Scientist: The target is the SH2 domain of human Src-like-adapter, and the site spans several of its strands and the neighboring loops. The binder is an antibody Fv, numbered sequentially along each chain.

The target sequence is: WLFEGLGRDKAEELLQLPDTKVGSFMIRESETKKGFYSLSVRHRQVKHYRIFRLPNNWYYISPRLTFQCLEDLVNHYSEVADGLCCVLTTPC

The starting Fv is: VH: QITLKESGPTLVKPTQTLTLTCTVSGFSLTDFGVHWIRQPPGKALEWLGVILTRGETYYNAAFMSRLTITKDNSKNQVVLTMNNMDPVDTATYYCARTRELEQALAYWGQGTLVTVSS VL: DIQMTQSPSSLSASVGDRVTITCKASQDIDYDLAWYQQKPGKAPKLLIYDASTLHTGVPDRFSGSGYGTDFTFTISSLQPEDIATYFCQQDDELPFTFGQGTKLEIK

Computed backbone of the complex, before any changes:
């Protein structure tokens, strides 16, 4: 589910292909800022969420819950939407 | 309605410790962190630090040796403590909260002017 | 720390004028830029987040654009109530940092 150097426009293109379903997602590393990430999720439209990186290299989307790594973030939002547009279902 | 309000002394002498309290309403400190920002008269805003929902704190390196942020979730209070105050620390101090899923600071207290003078 | 540089530092314009303020980040901050309005004696008020998204209740004469390091804030038709200081702020990483501000006056 991790994509390097993929912008928003390409992510939207891939997540809207005929075989994609609600909750199809990817984590995108910034093209220019290594170690910085976004989440893209297909619902009715593609939604993009900034994954904020803390100084200790923990991550969060909602300040309610921080994650030590991206895998833990994906696992959490695959179980419960918790403020996202839908749960994460299928890696793109 | 979401509100934040700063309270505490408005006059502090050099070397003394400043303690400010941010009292929040309309949201839970278990759901959102609280940021502290200050503004010296006529100057740019300076971010001081944040306390997140589980009590994790992150401080601006310029202040971290003398800055402590704590909270009490049940009292809806966040407390800023800054040791060894100097006249250059004279500023309006704000507490603030972000939007729900964005880092932009949408909700600010009215601010409290703290003067550091003999 | 990411330095934010605003231009101009002050500006005077007439009601109905188009006003443009720029902000430059010392490194790539993606879309992670907010614009604030601050009137004397008051806390900052969020106008725009994520470089171009209007905060709830903000009039549509305010707009923002930009990506990476160069950002622009525009008031399409200046109103008397828009007298204020305007700040950009990066929220890409901690510590959050602010521009020095642009003081807007009306002739």
């Amino acid at each position: 589910w991790l994509f390097e150097g993929l912008g928003r426009d390409k992510a939207e293109e891939l997540l809207q292909l005929p075989d994609t379903k609600v909750g199809s997602f990817m984590i995108r590393e910034s093209e220019t800022k290594k170690g910085f990430y976004s989440l893209s999720v297909r619902h009715r439209q593609v939604k993009h969420y900034r994954i904020f990186r803390l100084p200790n290299n923990w991550y969060y989307i909602s300040p309610r819950l921080t994650f030590q790594c991206l895998e833990d973030l994906v696992n959490h939002y695959s179980e419960v939407a918790d403020g996202l547009c839908c749960v994460l279902t299928t890696p793109c | 309605q979401i509100t934040l309000k700063e309270s505490g002394p408005t006059l502090v002498k050099p070397t003394q410790t400043l303690t400010l309290t941010c009292t929040v309403s309309g949201f839970s400190l278990t759901d959102f962190g609280v940021h502290w920002i200050r503004q010296p008269p006529g100057k740019a805003l300076e971010w001081l630090g944040v306390i997140l929902t589980r009590g994790e704190t992150y401080y601006n390196a310029a202040f971290m040796s003398r800055l402590t942020i704590t909270k009490d979730n049940s009292k809806n209070q966040v407390v800023l403590t800054m040791n060894n105050m100097d006249p250059v620390d004279t500023a309006t101090y704000y507490c603030a909260r972000t939007r729900e899923l964005e880092q932009a600071l949408a909700y600010w207290g009215q601010g409290t002017l703290v003067t550091v003078s003999s | 720390d990411i330095q934010m540089t605003q231009s101009p530092s002050s500006l005077s314009a007439s009601v109905g004028d188009r006003v443009t303020i720029t902000c430059k980040a010392s490194q790539d901050i993606d879309y992670d830029l907010a614009w604030y309005q601050q009137k004397p004696g008051k806390a900052p008020k969020l106008l725009i987040y994520d470089a171009s998204t209007l905060h709830t209740g903000v009039p549509d004469r305010f707009s923002g654009s930009g990506y990476g390091t160069d950002f622009t804030f525009t008031i399409s038709s200046l109103q008397p109530e828009d007298i204020a200081t305007y700040f950009c702020q990066q929220d890409d990483e901690l510590p959050f940092t602010f521009g020095q501000g642009t003081k807007l006056e009306i002739k």

Colleague: All structures and outcomes here come from a structure prediction model, so real binding may differ.

Scientist: VH Gln103 rests against target Phe52 and Tyr60 and hydrogen-bonds to the latter, while VH Ala104 has no stable contact. What about Gln103→Phe with Ala104→Gly?

Colleague: That mutant is predicted to bind worse. Phe103 lies against target Arg50, Phe52 and Tyr60 without the hydrogen bond, and bonds to target Thr66 and Asn56 disappear elsewhere. Glycine may loosen the loop, but this pair cannot separate the replacements.

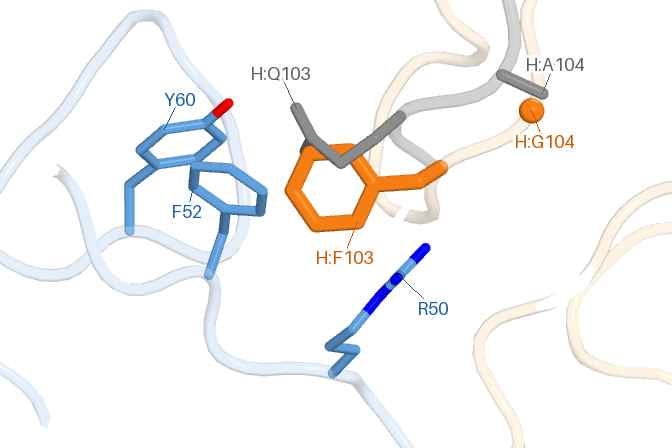
VH Gln103→Phe and Ala104→Gly by target Arg50, Phe52 and Tyr60, with old side chains gray, new ones orange and target residues blue. The close-ups each come from a single predicted structure, whose polar contacts are dashed; the text goes by what most predictions agree on, which may be fewer bonds.

Scientist: VH Tyr58 covers target Leu54, Pro55 and Asn56, hydrogen-bonding to Asn56. What does Tyr58→Leu do?

Colleague: Predicted affinity is far lower, and no reliable pose emerges. Leucine probably cannot replace the broad ring and its hydroxyl.

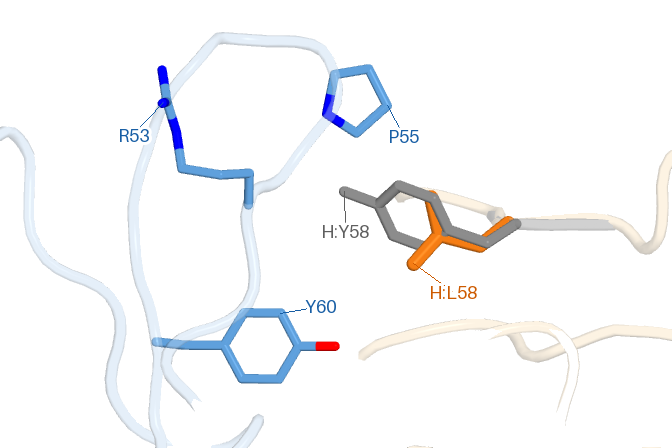
VH Tyr58→Leu near target Arg53, Pro55 and Tyr60, with the old binder overlaid on the new pose.

Scientist: And VH Tyr58→Val, at that same patch?

Colleague: It is computed to be strongly unfavorable, again with an uncertain pose. Hydrophobic character alone seems insufficient here.

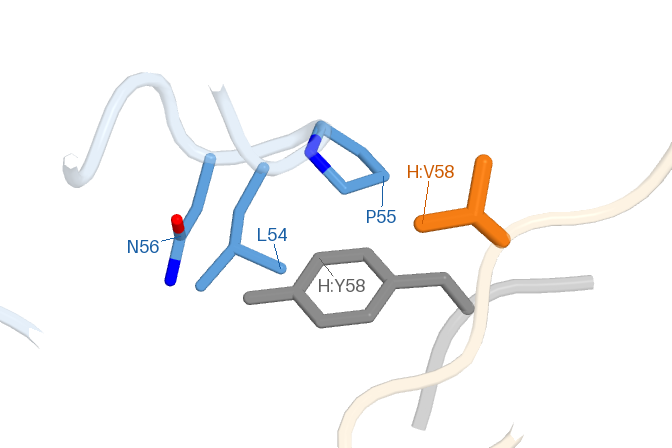
VH Tyr58→Val near target Leu54, Pro55 and Asn56.

Scientist: VL Ile29 makes no lasting target contact. How does Ile29→Glu fare?

Colleague: Predicted affinity is about the same. The glutamate only grazes target Lys33, probably too little for its charge to matter.

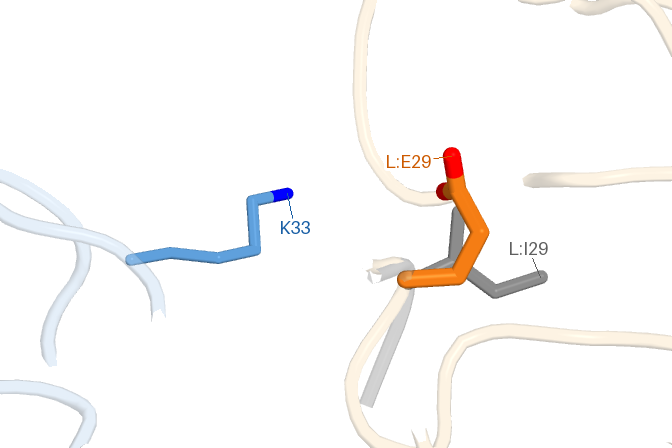
VL Ile29→Glu beside target Lys33.

Scientist: VL Asp28 hydrogen-bonds to target Thr32 and meets Lys33 through packing and a backbone hydrogen bond. What about Asp28→Thr?

Colleague: It is computed to be neutral, so the start remains the baseline. Threonine gives up Lys33 but bonds to and rests on Thr32, which may suffice.

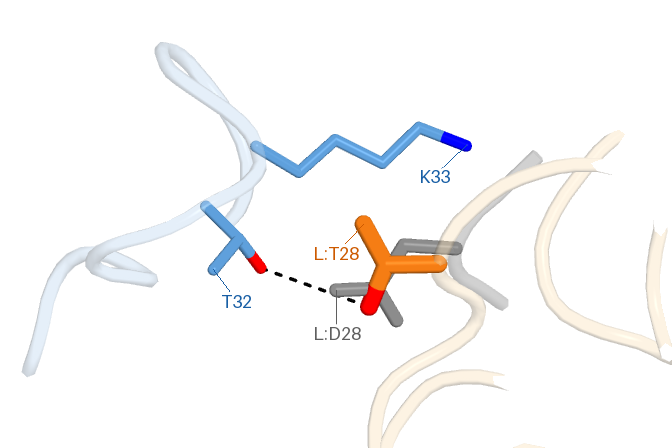
VL Asp28→Thr with target Thr32 and Lys33.

Scientist: VL Asp32 sits against target Arg50 in a salt bridge. What happens with Asp32→Asn?

Colleague: This mutant is predicted to bind better and becomes the baseline. Asparagine stays against Arg50, with a hydrogen bond replacing the salt bridge. With other VL aspartates nearby, a neutral amide may ease charge crowding or cost less to bury.

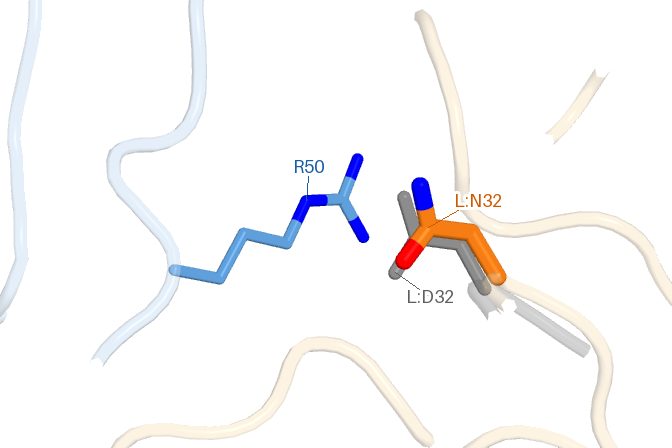
VL Asp32→Asn beside target Arg50.

Scientist: VH Arg54 brushes target Arg64 and Leu65, and VH Leu101 contacts target Tyr49, Ile61 and Ser62. What of Arg54→Lys with Leu101→Phe?

Colleague: Predicted affinity is slightly higher, and both join the baseline. Lys54 only skims Leu65, while Phe101 keeps leucine's partners and adds target Gly83. The ring may fill that surface better, though either replacement could be responsible.

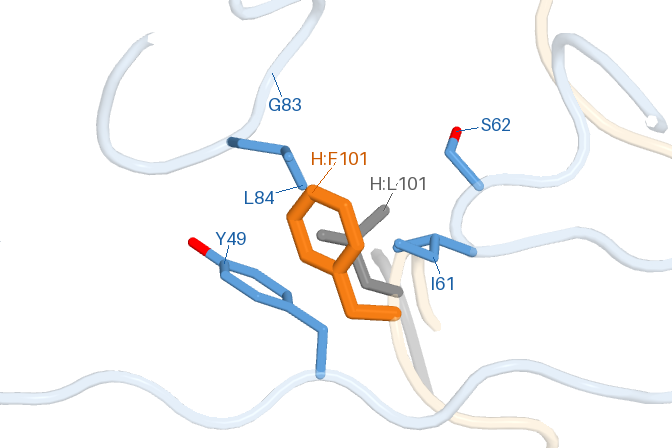
VH Leu101→Phe among target Tyr49, Ile61, Ser62, Gly83 and Leu84.

Scientist: VL Tyr31 hydrogen-bonds to target Arg8, and VL Asp91 holds target Arg50 by a salt bridge and a backbone hydrogen bond. How about Tyr31→Asp with Asp91→His?

Colleague: Predicted binding hardly changes, and neither is kept. His91 just brushes target Phe52, while VL Asp31 and Asp30 now form salt bridges with Arg50, perhaps compensating.

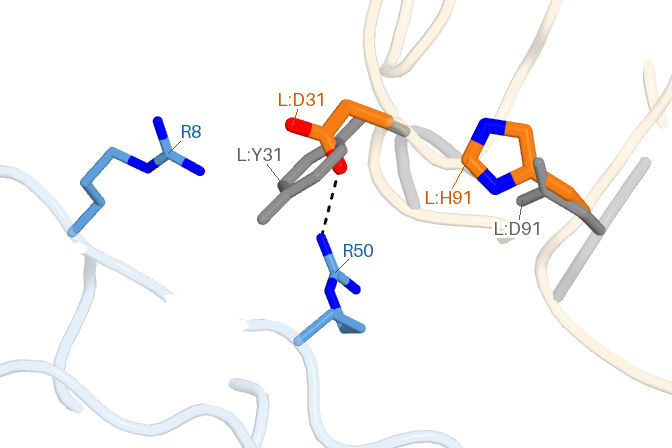
VL Tyr31→Asp and Asp91→His with target Arg8 and Arg50.

Scientist: VH Glu56 hydrogen-bonds to target Thr66. What does Glu56→Gly do?

Colleague: It is computed to be unfavorable. Glycine has no stable contact, and VH Thr53 loses its hold on target Arg64. Other mutants lose the Thr66 bond harmlessly, so added loop flexibility may contribute.

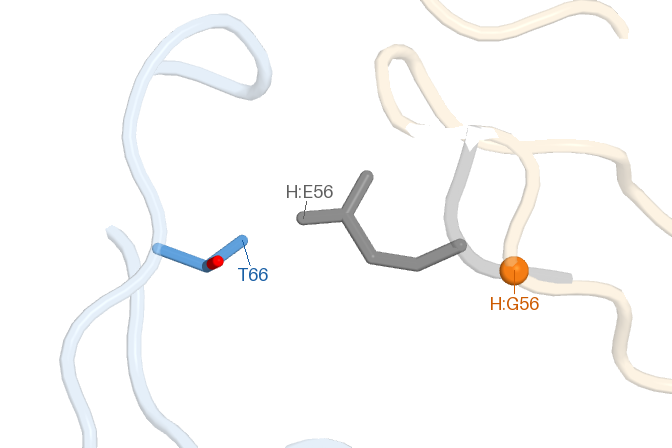
VH Glu56→Gly near target Thr66.

Scientist: Suppose VH Tyr58→Leu, at the target's Leu54 to Asn56 patch, comes with VL Tyr31→Asp, which replaces target Arg8's partner?

Colleague: Predicted affinity is lower. The pose shifts, Leu58 retains only target Pro55, and Asp31 forms a salt bridge with Arg8. Losing Tyr58 is the likely cost, given its single replacements.

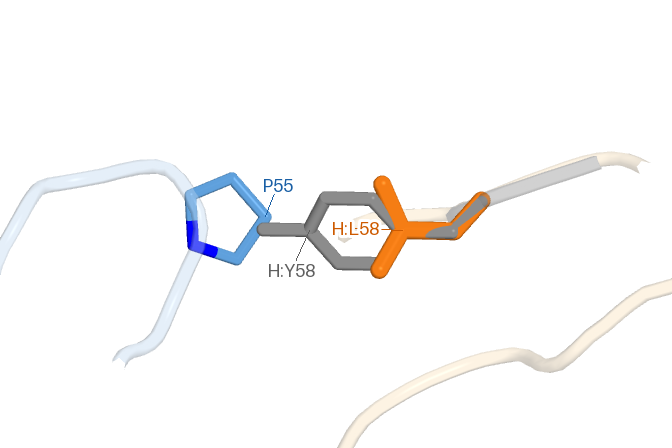
VH Tyr58→Leu by target Pro55, with the old binder overlaid on the new pose.

Scientist: VH Phe101 touches target Tyr49, Ile61, Ser62 and Gly83, and VL Asp91 still pairs with target Arg50. What about Phe101→Leu with Asp91→Trp?

Colleague: That mutant is predicted to bind far worse. Leucine keeps those contacts and adds target Leu84, but tryptophan scarcely reaches Arg50 and Phe52 on the target. A bulky ring displacing the salt bridge may be the trouble, although neither replacement is isolated.

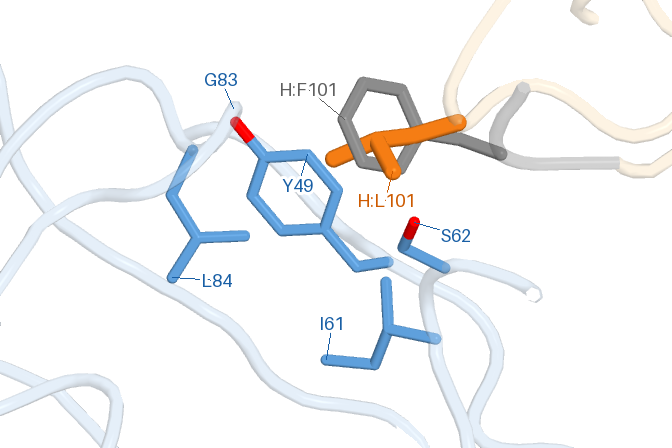
VH Phe101→Leu among target Tyr49, Ile61, Ser62, Gly83 and Leu84.

Scientist: VH Thr53 hydrogen-bonds to the backbone of target Pro63 and Arg64 and leans on Arg64. How does Thr53→Val fare?

Colleague: It is computed to be slightly unfavorable. Valine touches both residues without those bonds, so it probably keeps threonine's bulk without the hydroxyl's benefit.

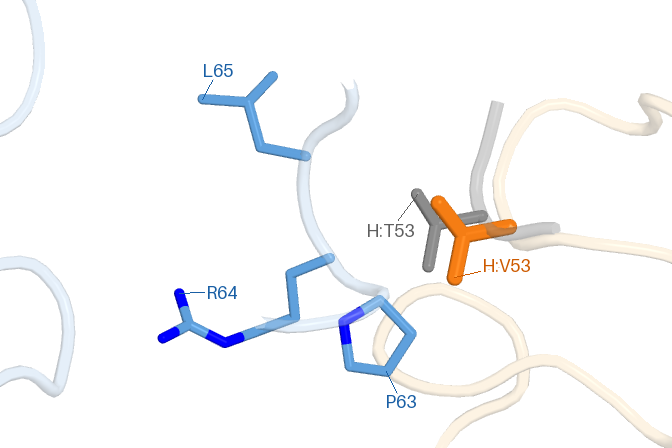
VH Thr53→Val by target Pro63, Arg64 and Leu65.

Scientist: And VH Thr53→Gly, against the same target backbone?

Colleague: Predicted affinity is far higher, making this the baseline. Gly53 bonds backbone to backbone with target Pro63, and VH Leu52 gains contact with target Tyr60. Removing the branched side chain plausibly lets the loops fit more closely.

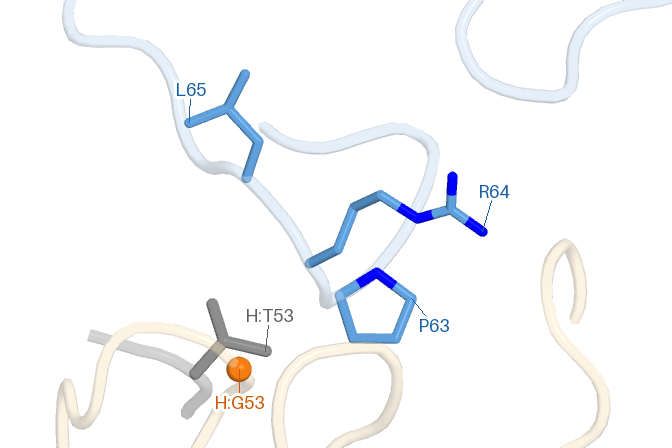
VH Thr53→Gly by target Pro63, Arg64 and Leu65.

Scientist: VH Gln103 still meets target Phe52 and Tyr60, and VL Asn32 bonds to target Arg50. What about Gln103→Arg with Asn32→Asp?

Colleague: The pair is predicted to bind worse. Asp32 regains its salt bridge, while Arg103 keeps Phe52, loses Tyr60 and brings positive charge close to Arg50. Both repulsion and the return to aspartate may hurt.

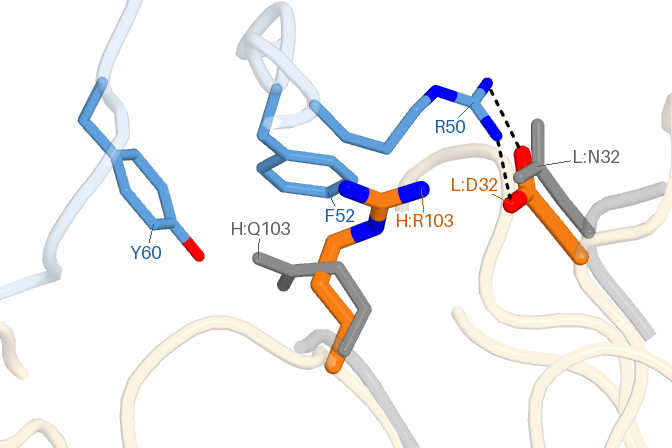
VH Gln103→Arg and VL Asn32→Asp with target Arg50, Phe52 and Tyr60.

Scientist: What does VH Gln103→Leu do against those same target rings?

Colleague: Predicted affinity is essentially level. Leucine contacts target Arg50, Phe52 and Tyr60, and that packing may offset the lost hydrogen bond.

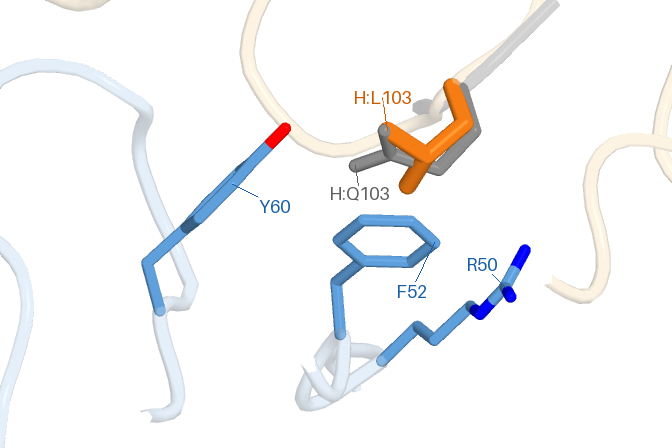
VH Gln103→Leu with target Arg50, Phe52 and Tyr60.

Scientist: VH Glu100 has a hydrogen bond to target Ser62 and a salt bridge to Arg64. What about Glu100→Asp?

Colleague: It is predicted to bind about equally well, though the shorter side chain loses both partners. The contacts do not explain this tolerance.

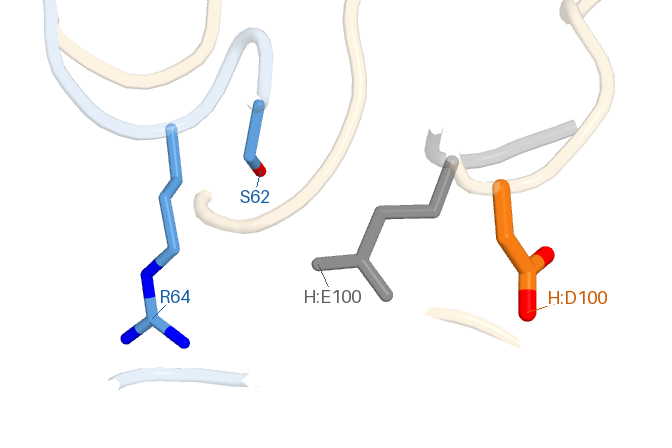
VH Glu100→Asp near target Ser62 and Arg64.

Scientist: And VH Gln103→Phe alone, where glutamine meets target Phe52 and Tyr60?

Colleague: It is computed to be neutral, so glutamine stays. The ring contacts target Arg50, Phe52 and Tyr60, as leucine does. This points toward VH Ala104→Gly as the earlier pair's liability, although the baseline differs.

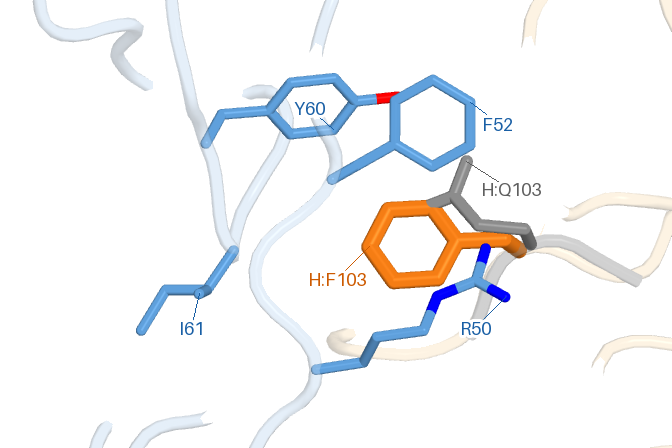
VH Gln103→Phe with target Arg50, Phe52, Tyr60 and Ile61.

Scientist: Which design ranks best overall?

Colleague: The one with VL Asp32→Asn and VH Thr53→Gly, Arg54→Lys and Leu101→Phe. It is predicted to bind far better than the start, with a confidently modelled interface.

Its sequence is: VH: QITLKESGPTLVKPTQTLTLTCTVSGFSLTDFGVHWIRQPPGKALEWLGVILGKGETYYNAAFMSRLTITKDNSKNQVVLTMNNMDPVDTATYYCARTREFEQALAYWGQGTLVTVSS VL: DIQMTQSPSSLSASVGDRVTITCKASQDIDYNLAWYQQKPGKAPKLLIYDASTLHTGVPDRFSGSGYGTDFTFTISSLQPEDIATYFCQQDDELPFTFGQGTKLEIK

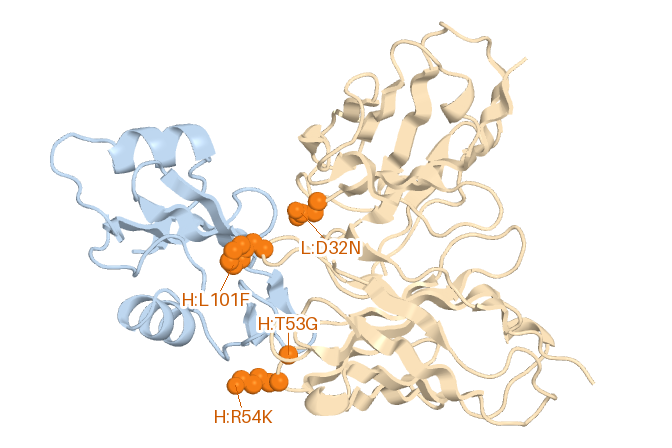
The whole final complex, with the target pale blue, the binder pale orange and side chains that differ from the start as orange spheres.

Scientist: So what does this target want from a binder?

Colleague: The predictions favor tyrosine at VH 58 over target Leu54 to Asn56, and glycine at VH 53 against the backbone of target Pro63. Around target Arg50, they favor neutral asparagine at VL 32 with an acidic partner nearby, such as VL Asp91. Hydrophobic side chains complete the modelled interface: VH Phe101 on target Tyr49 and Ile61, and VL Leu94 and Phe96 on target Phe52. VH 103 accepts glutamine, leucine or phenylalanine.

They disfavor leucine or valine at VH 58, glycine at VH 56 and, mildly, valine at VH 53. Arginine at VH 103, glycine at VH 104 and tryptophan at VL 91 also look risky, though that evidence comes only from paired replacements.